User: How does a nanobody grip a surface where nonpolar side chains lie among acids and lysines, across helices, loops and strands? The target is large ribosomal subunit protein bL12, or a portion of it.

Target sequence: MSVLDLHELVKTLEKKFGVSAAAVAAAPAAGAGVGEAAEEKSLFTVELSSAGEQKIAIIKVVKEILGLGLKEAKDLVDAAPSVIKKDVKKEEAEELKKKIETAGGKVTLK

Starting nanobody: QVQLQESGGGLVQAGGSLRLSCAASGSLSNDNTMGWYRQAPGKEREFVATISSDGDTKYADSVKGRFTISRDNAKNTVYLQMNSLKPEDTAVYYCAVKLLIPGRGGYAKAYWGQGTQVTVSS

The two are predicted to dock like this:
Amino acid sequence: MSVLDLHELVKTLEKKFGVSAAAVAAAPAAGAGVGEAAEEKSLFTVELSSAGEQKIAIIKVVKEILGLGLKEAKDLVDAAPSVIKKDVKKEEAEELKKKIETAGGKVTLK
Amino acid sequence: QVQLQESGGGLVQAGGSLRLSCAASGSLSNDNTMGWYRQAPGKEREFVATISSDGDTKYADSVKGRFTISRDNAKNTVYLQMNSLKPEDTAVYYCAVKLLIPGRGGYAKAYWGQGTQVTVSS
């Protein structure tokens, strides 16, 4: 278990605790069972789902964003669908997605 | 460093079956995805199937129901059972493994095998 896993749990509790602290004094026990809601993740996995028709452009973008050599970037793009980065904060994940999709690829955030 | 060795390719008549194997050696992370890709003459390499270390599978639409990917984690080996083969399945089949590289956020590195020829005659 990493520091990031604990941070994610704390964020989930703070979101629900802000509501649940006021309501838990009077609310049913269902509100106290804080499960990890899939809707509000703090860390994401960035998957290149498809390189699209402009593979060379995607290779260049992946090379730049990951700091890879050309061969390493090509090998990864050729292996799509592939996870290109894991445990990425939402803001960075959306930025990576935007860069790749602007170049013609498809990205799934998990 | 990871090295991949494919085997099991060959010539088979349409409707027949082949089983491809790919053994990975070297330092594999526990969190990896192995898969198969193919390249027919004059065409781009295309995705066939992947399987994660947790057993999650994905298939290209063109092979669903005919091909089955599996893995033996103890041997770091991935298999592709190819049934009901068609001439359109003729290609060089490549094995790949994708590993997460530890570090800031972690990112993947892919390793490729040399390929094995599958030829399906009508």

Expert: It has to cover the nonpolar parts without stranding charged or polar groups away from water. Every structure and binding verdict here comes from computation, and none from experiment. Numbering runs sequentially along each chain, with no antibody scheme. Each substitution is in the binder and is compared with the baseline, the best design so far.

User: Binder A110, in CDR3, rests against target helix residues D75 and L76. Is A110L predicted to strengthen or weaken binding?

Expert: Predicted to weaken it greatly. The model finds no reliable way to dock this variant. Leucine probably needs more room than the helix leaves.

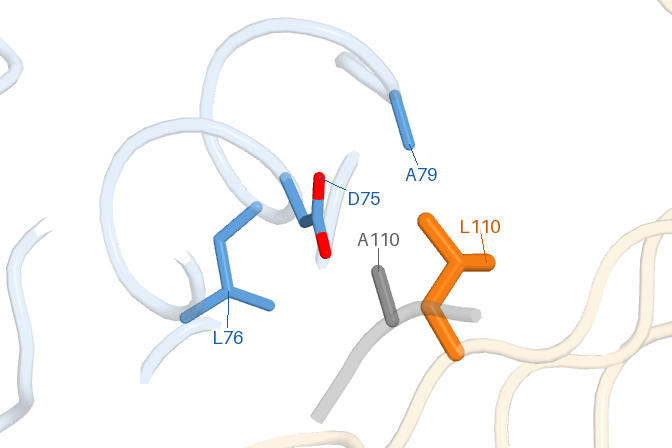
A110L near target D75, L76 and A79, with the old side chain gray, the new one orange and target residues blue. Here and below, any dashes link polar atoms that lie close in one sampled model; the text counts only contacts that most of the models share.

User: Take the same alanine, against target D75 and L76. Sort A110H into one of three bins: stronger binder, weaker binder, or no change.

Expert: A much weaker binder, by prediction, again with no trustworthy placement. A polar ring fares as poorly as a nonpolar chain, suggesting that size is the obstacle. Alanine stays.

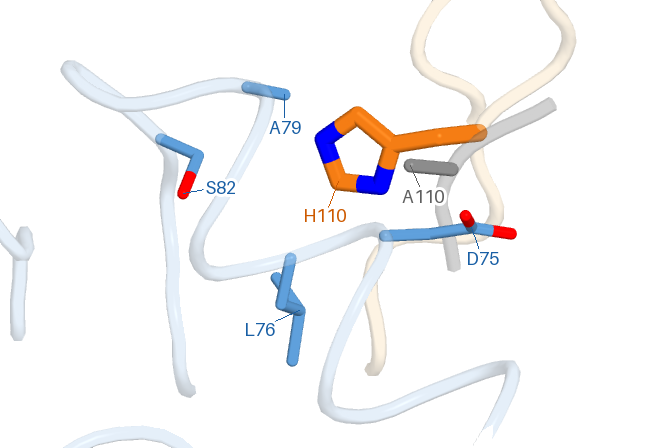
A110H beside target D75, L76, A79 and S82.

User: Binder L100, in CDR3, lies against target K86. Determine whether predicted binding rises after L100Q.

Expert: No, it stays about flat. Glutamine leans on K86 too, so this contact seems not to require a wholly nonpolar partner. The baseline keeps leucine.

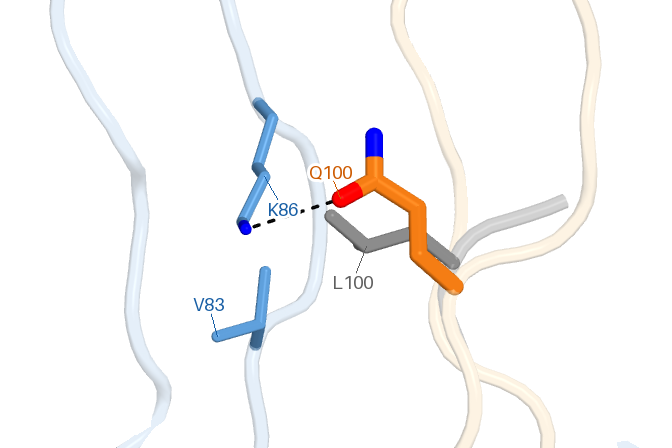
L100Q with target V83 and K86.

User: CDR3 residue R104 has no consistent contact with the target. With R104Y, is modelled binding tightened or loosened?

Expert: Seemingly neither. Tyrosine finds no lasting partner, though binder A108 now settles against target L76. A side chain that probably faces solvent has little to gain or lose. Arginine remains.

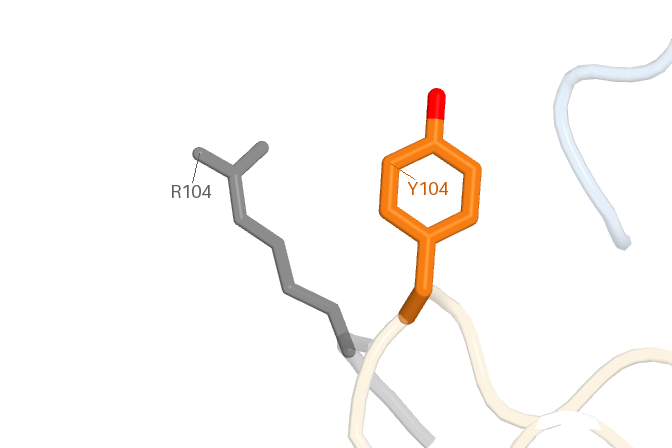
R104Y, with the old binder laid onto the new pose and no target residue close enough to draw.

User: In the baseline, CDR3 residue A108 only grazes target L76, V83 and I84. Tell me whether A108I gains or loses predicted affinity.

Expert: It gains a great deal and becomes the baseline. Isoleucine packs against all three, bridging the helix that carries L76 and the strand that carries V83 and I84. It likely fills nonpolar space that alanine leaves open.

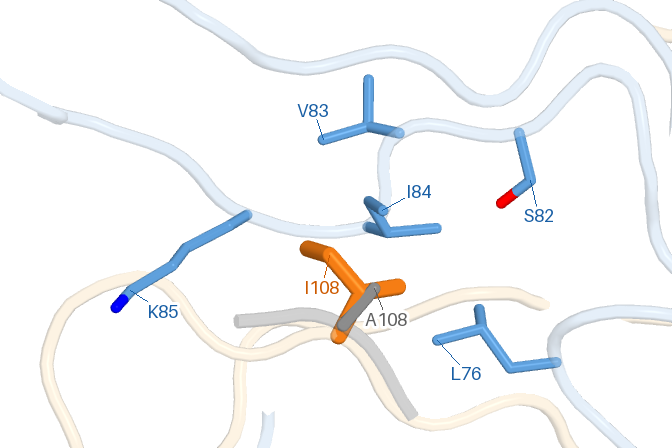
A108I among target L76, V83 and I84.

User: Binder I108 now sits against target L76, V83 and I84. Might I108L be expected to bind more poorly?

Expert: Yes, far poorer binding is expected, and no convincing complex emerges. The two are isomers, but leucine branches one carbon farther from the backbone, which may put its bulk where it cannot fit. Isoleucine stays.

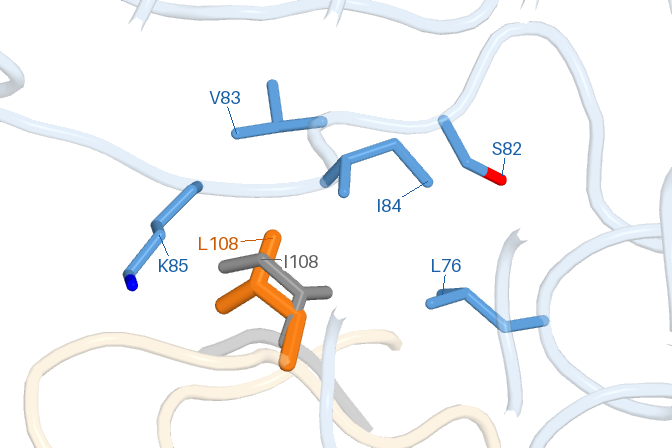
I108L with target L76, V83 and I84.

User: CDR3 residue K98 hydrogen-bonds to the backbone of target A79 and P81 and packs against A79 and S82. Is K98Y predicted to strengthen or weaken binding?

Expert: Predicted to weaken it sharply, so lysine is kept. Tyrosine touches target S82 and V83 but makes neither hydrogen bond. Lysine's flexible chain and ammonium group probably reach this loop's carbonyls in a way a rigid ring cannot.

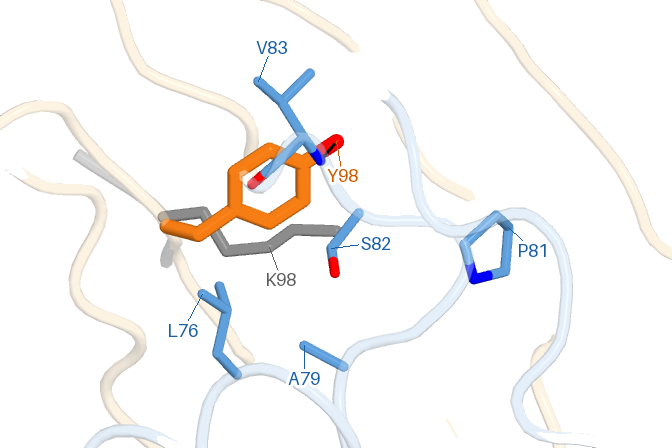
K98Y near target A79, P81, S82 and V83.

User: CDR3 residue K109 just brushes target E72. Which bin does K109N fall into: stronger, weaker, or no change?

Expert: Much weaker, as computed, with no dependable docking. So faint a contact hardly explains that, although attraction between lysine and the acidic helix could act at a distance. The baseline is unchanged.

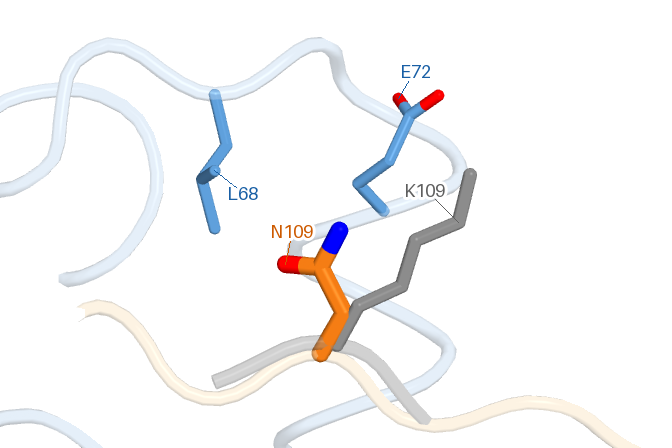
K109N with target L68 and E72.

User: Binder K58, in CDR2, forms a salt bridge with target E47 while sitting near the like charge of target K110. Determine whether predicted binding rises after K58R.

Expert: Yes, it rises, and R58 joins I108 in the baseline. Arginine keeps the salt bridge, still has target K110 nearby, and adds packing against target P81. Its broad, flat tip plausibly serves both the acid and the proline ring.

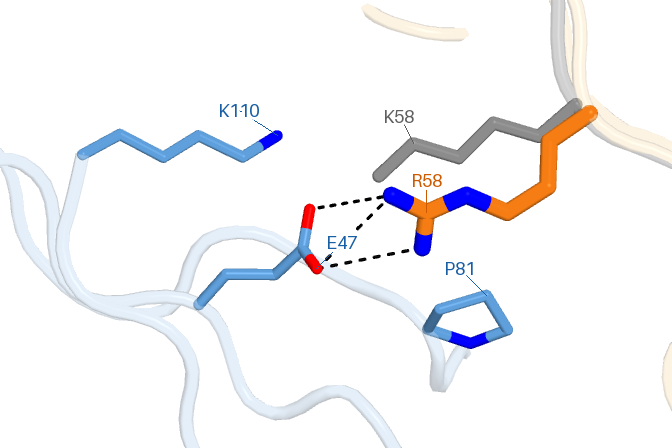
K58R with target E47, P81 and K110.

User: Binder D31, in CDR1, forms a salt bridge with target K86. With D31L, is modelled binding tightened or loosened?

Expert: Loosened considerably, by the look of it. Leucine scarcely reaches K86, and a new salt bridge between binder K109 and target E72 does not make up the difference. Losing the charge pair is the likely cost, so aspartate stays.

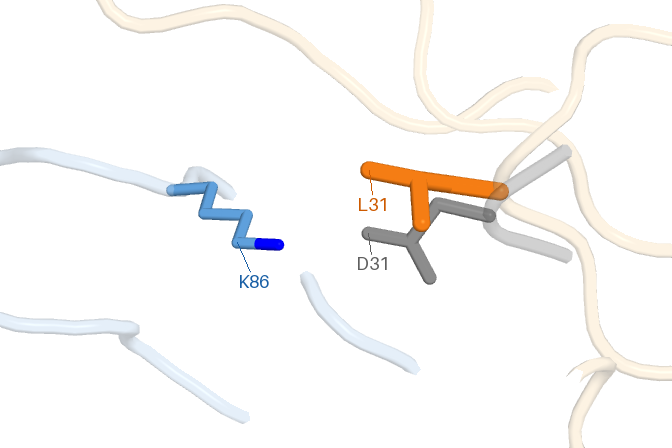
D31L beside target K86.

User: With R58 in place, binder K109 still only skims target E72. Does K109N gain or lose predicted affinity on this baseline?

Expert: It loses heavily and is dropped. This time a complex is modelled, with asparagine skimming E72 and binder G106 gaining a backbone hydrogen bond to target K86. The contacts don't account for the loss, leaving the missing charge as a plausible cause.

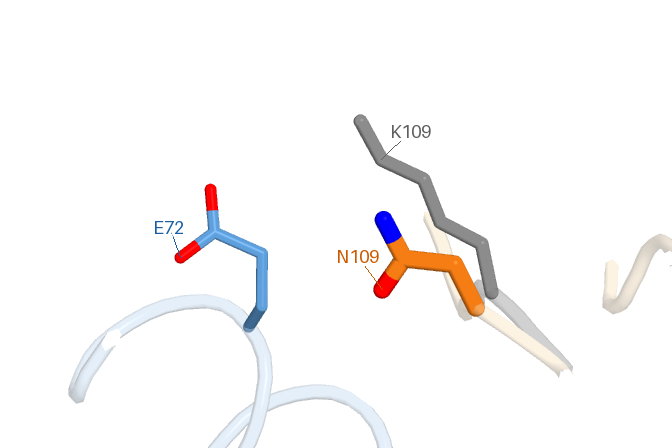
K109N beside target E72.

User: CDR3 residue G105 makes no steady contact with the target. Might G105F be expected to bind more poorly?

Expert: Yes, much poorer binding is expected. The ring makes only glancing contact with target K85 and D87, which offer little nonpolar surface. Glycine, which is retained, may also permit a loop shape that phenylalanine disfavors.

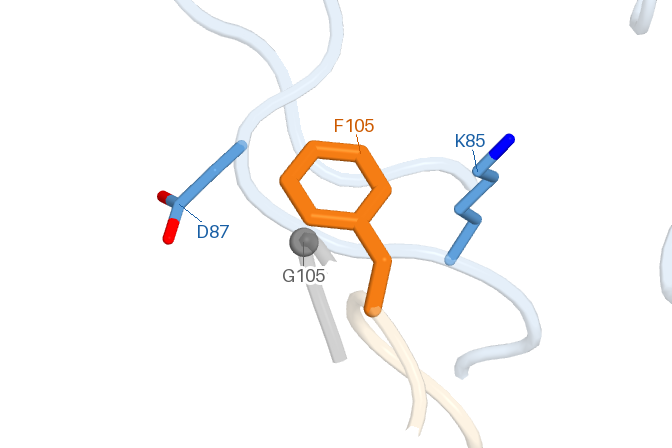
G105F near target K85 and D87.

User: Binder R58 pairs with target E47 and packs against P81, close to target K110. Is R58T predicted to strengthen or weaken binding?

Expert: Predicted to weaken it greatly. Threonine holds no stable contact. Any relief from repulsion by target K110 is apparently outweighed by losing the salt bridge and packing, so arginine remains.

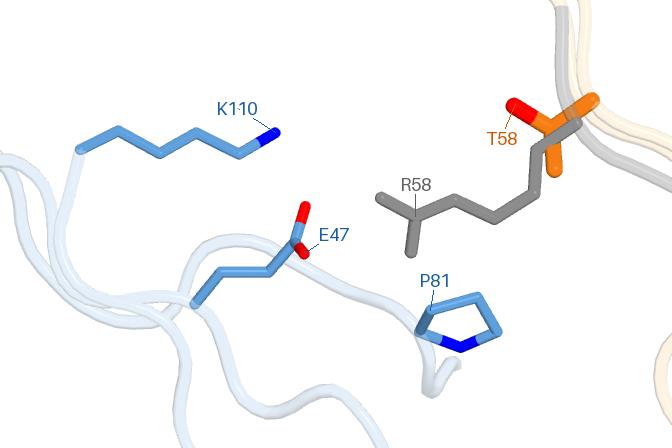
R58T with target E47, P81 and K110.

User: In this baseline, CDR3 residue Y107 rests on target loop residue L68. Sort Y107F as stronger, weaker, or no change.

Expert: Weaker, by prediction. Phenylalanine loses the L68 contact and finds no steady replacement. The hydroxyl may help position a ring of this size, though no hydrogen bond to the target supports that idea. The baseline keeps tyrosine.

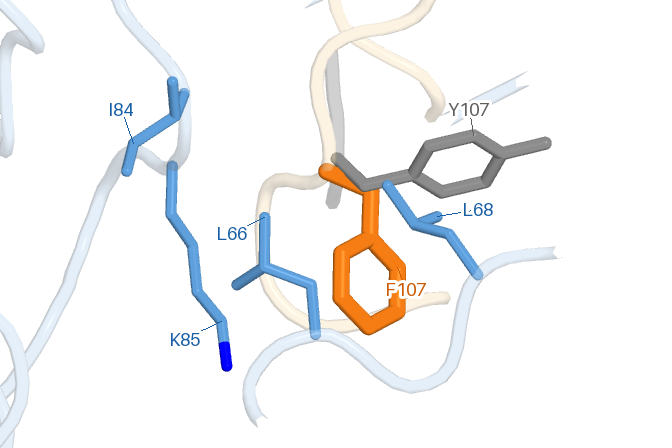
Y107F among target L66, L68, I84 and K85.

User: Binder I108 packs against target L76, V83 and I84. Determine whether predicted binding rises after I108P.

Expert: No, it stays roughly level, and isoleucine is kept. Proline holds on to target L76 and I84 and trades V83 for L66. Its compact ring seems to cover comparable nonpolar surface without the fit problem suspected for leucine.

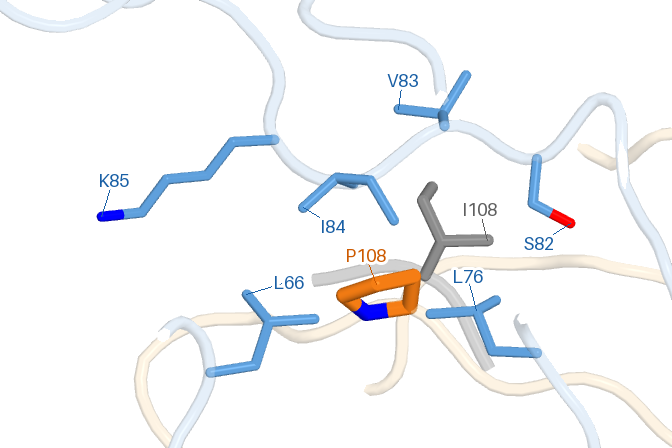
I108P among target L66, L76, V83 and I84.

User: Starting again from that isoleucine and its three nonpolar partners, does I108S tighten or loosen modelled binding?

Expert: Seemingly neither, so the baseline stands. Serine packs against target V83 and hydrogen-bonds to its backbone through both main chain and side chain. Elsewhere, binder L100 gains packing against target V83 and K86, and binder G105 gains a backbone bond to K86. Binder D31 loses its salt bridge, and binder K98 its packing on target S82. Polar bonds and a shifted loop appear to offset the losses, so nonpolar filling is not the only workable arrangement.

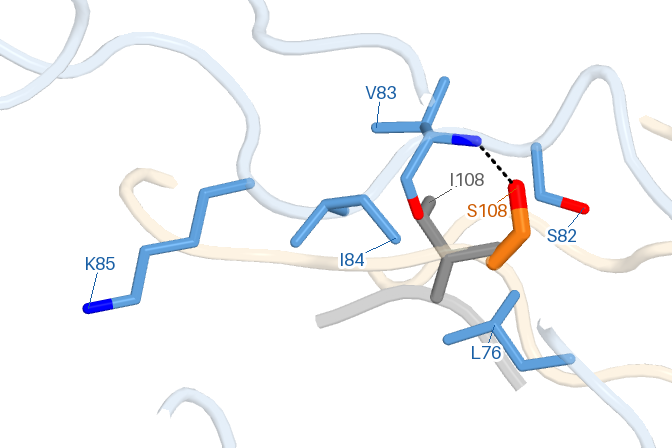
I108S with target L76, V83 and I84.

User: Binder K109 makes only light contact with target E72. Tell me whether K109A gains or loses predicted affinity.

Expert: It loses affinity in the model, though less than with asparagine. Alanine has no steady contact, while binder G106 gains a backbone bond to target K86. Both neutral replacements fall short, consistent with a useful positive charge, but the contacts don't explain the gap between them. Lysine stays.

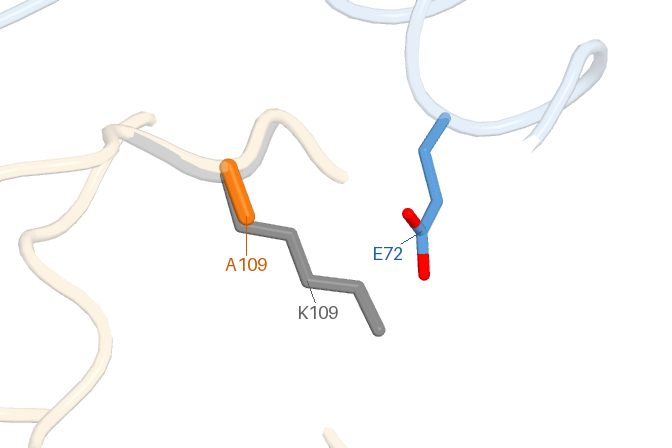
K109A beside target E72.

User: Binder Y107 lies against target L68. Might Y107V be expected to bind more poorly?

Expert: No; it should bind far better, and it becomes the baseline. Valine packs against target L66 and K85 instead. Binder G106 and I108 gain backbone hydrogen bonds to target K86 and I84 respectively, and binder L100 gains packing against K86. Valine's small, branched shape favors extended backbone and probably lets CDR3 lie along the target strand. That would explain why it helps while phenylalanine, also lacking a hydroxyl but still bulky, does not.

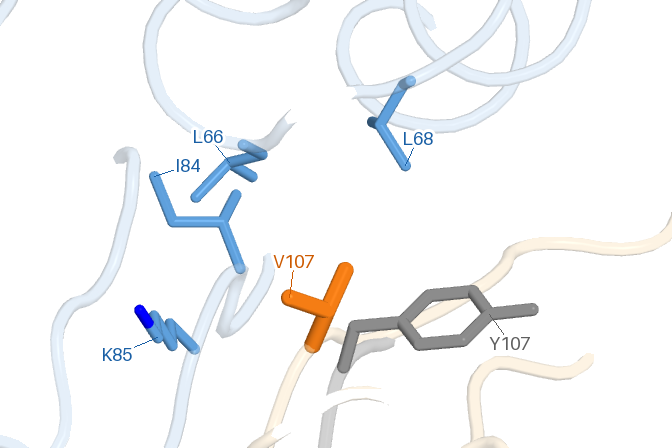
Y107V among target L66, L68, I84 and K85.

User: Which design comes out best overall?

Expert: The one carrying K58R+Y107V+A108I. It is predicted to bind far better than the starting nanobody, with a confidently modelled interface.

Final nanobody: QVQLQESGGGLVQAGGSLRLSCAASGSLSNDNTMGWYRQAPGKEREFVATISSDGDTRYADSVKGRFTISRDNAKNTVYLQMNSLKPEDTAVYYCAVKLLIPGRGGVIKAYWGQGTQVTVSS

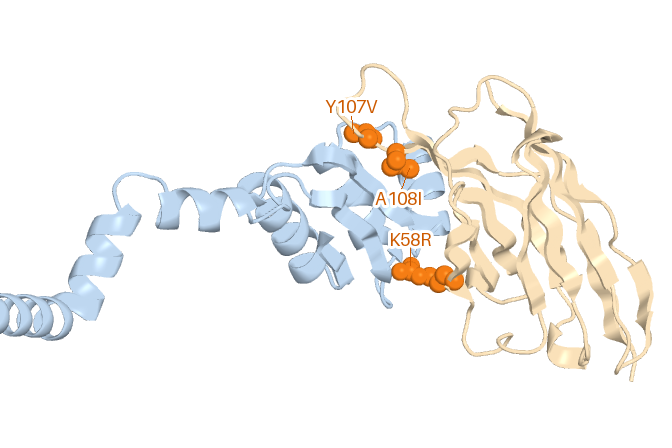
The whole final complex, with the target pale blue, the binder pale orange and side chains that differ from the start as orange spheres.

User: What does this target want from a binder?

Expert: The predictions favor a CDR3 that follows the target strand from V83 to K86, making backbone hydrogen bonds along it. They favor valine at binder 107 and isoleucine at 108, packed against the strand and target L66 and L76. Proline or serine does about as well at 108, at least beside Y107.

Around that core, they favor matched polar groups: binder D31 for target K86, R58 for target E47 and P81, and K98 for the backbone of target A79 and P81. Binder K109 and R104 both pair with target E72 in the final model, although replacing R104 earlier makes little difference. Framework residues Y37, F47 and W112, never varied, cover the target from D75 to P81.

The predictions disfavor bulk at binder 105 and 110, leucine at 108, phenylalanine at 107, and the uncharged replacements tried at 31, 58, 98 and 109. Added nonpolar surface appears to help only where its shape fits and it displaces no useful charge.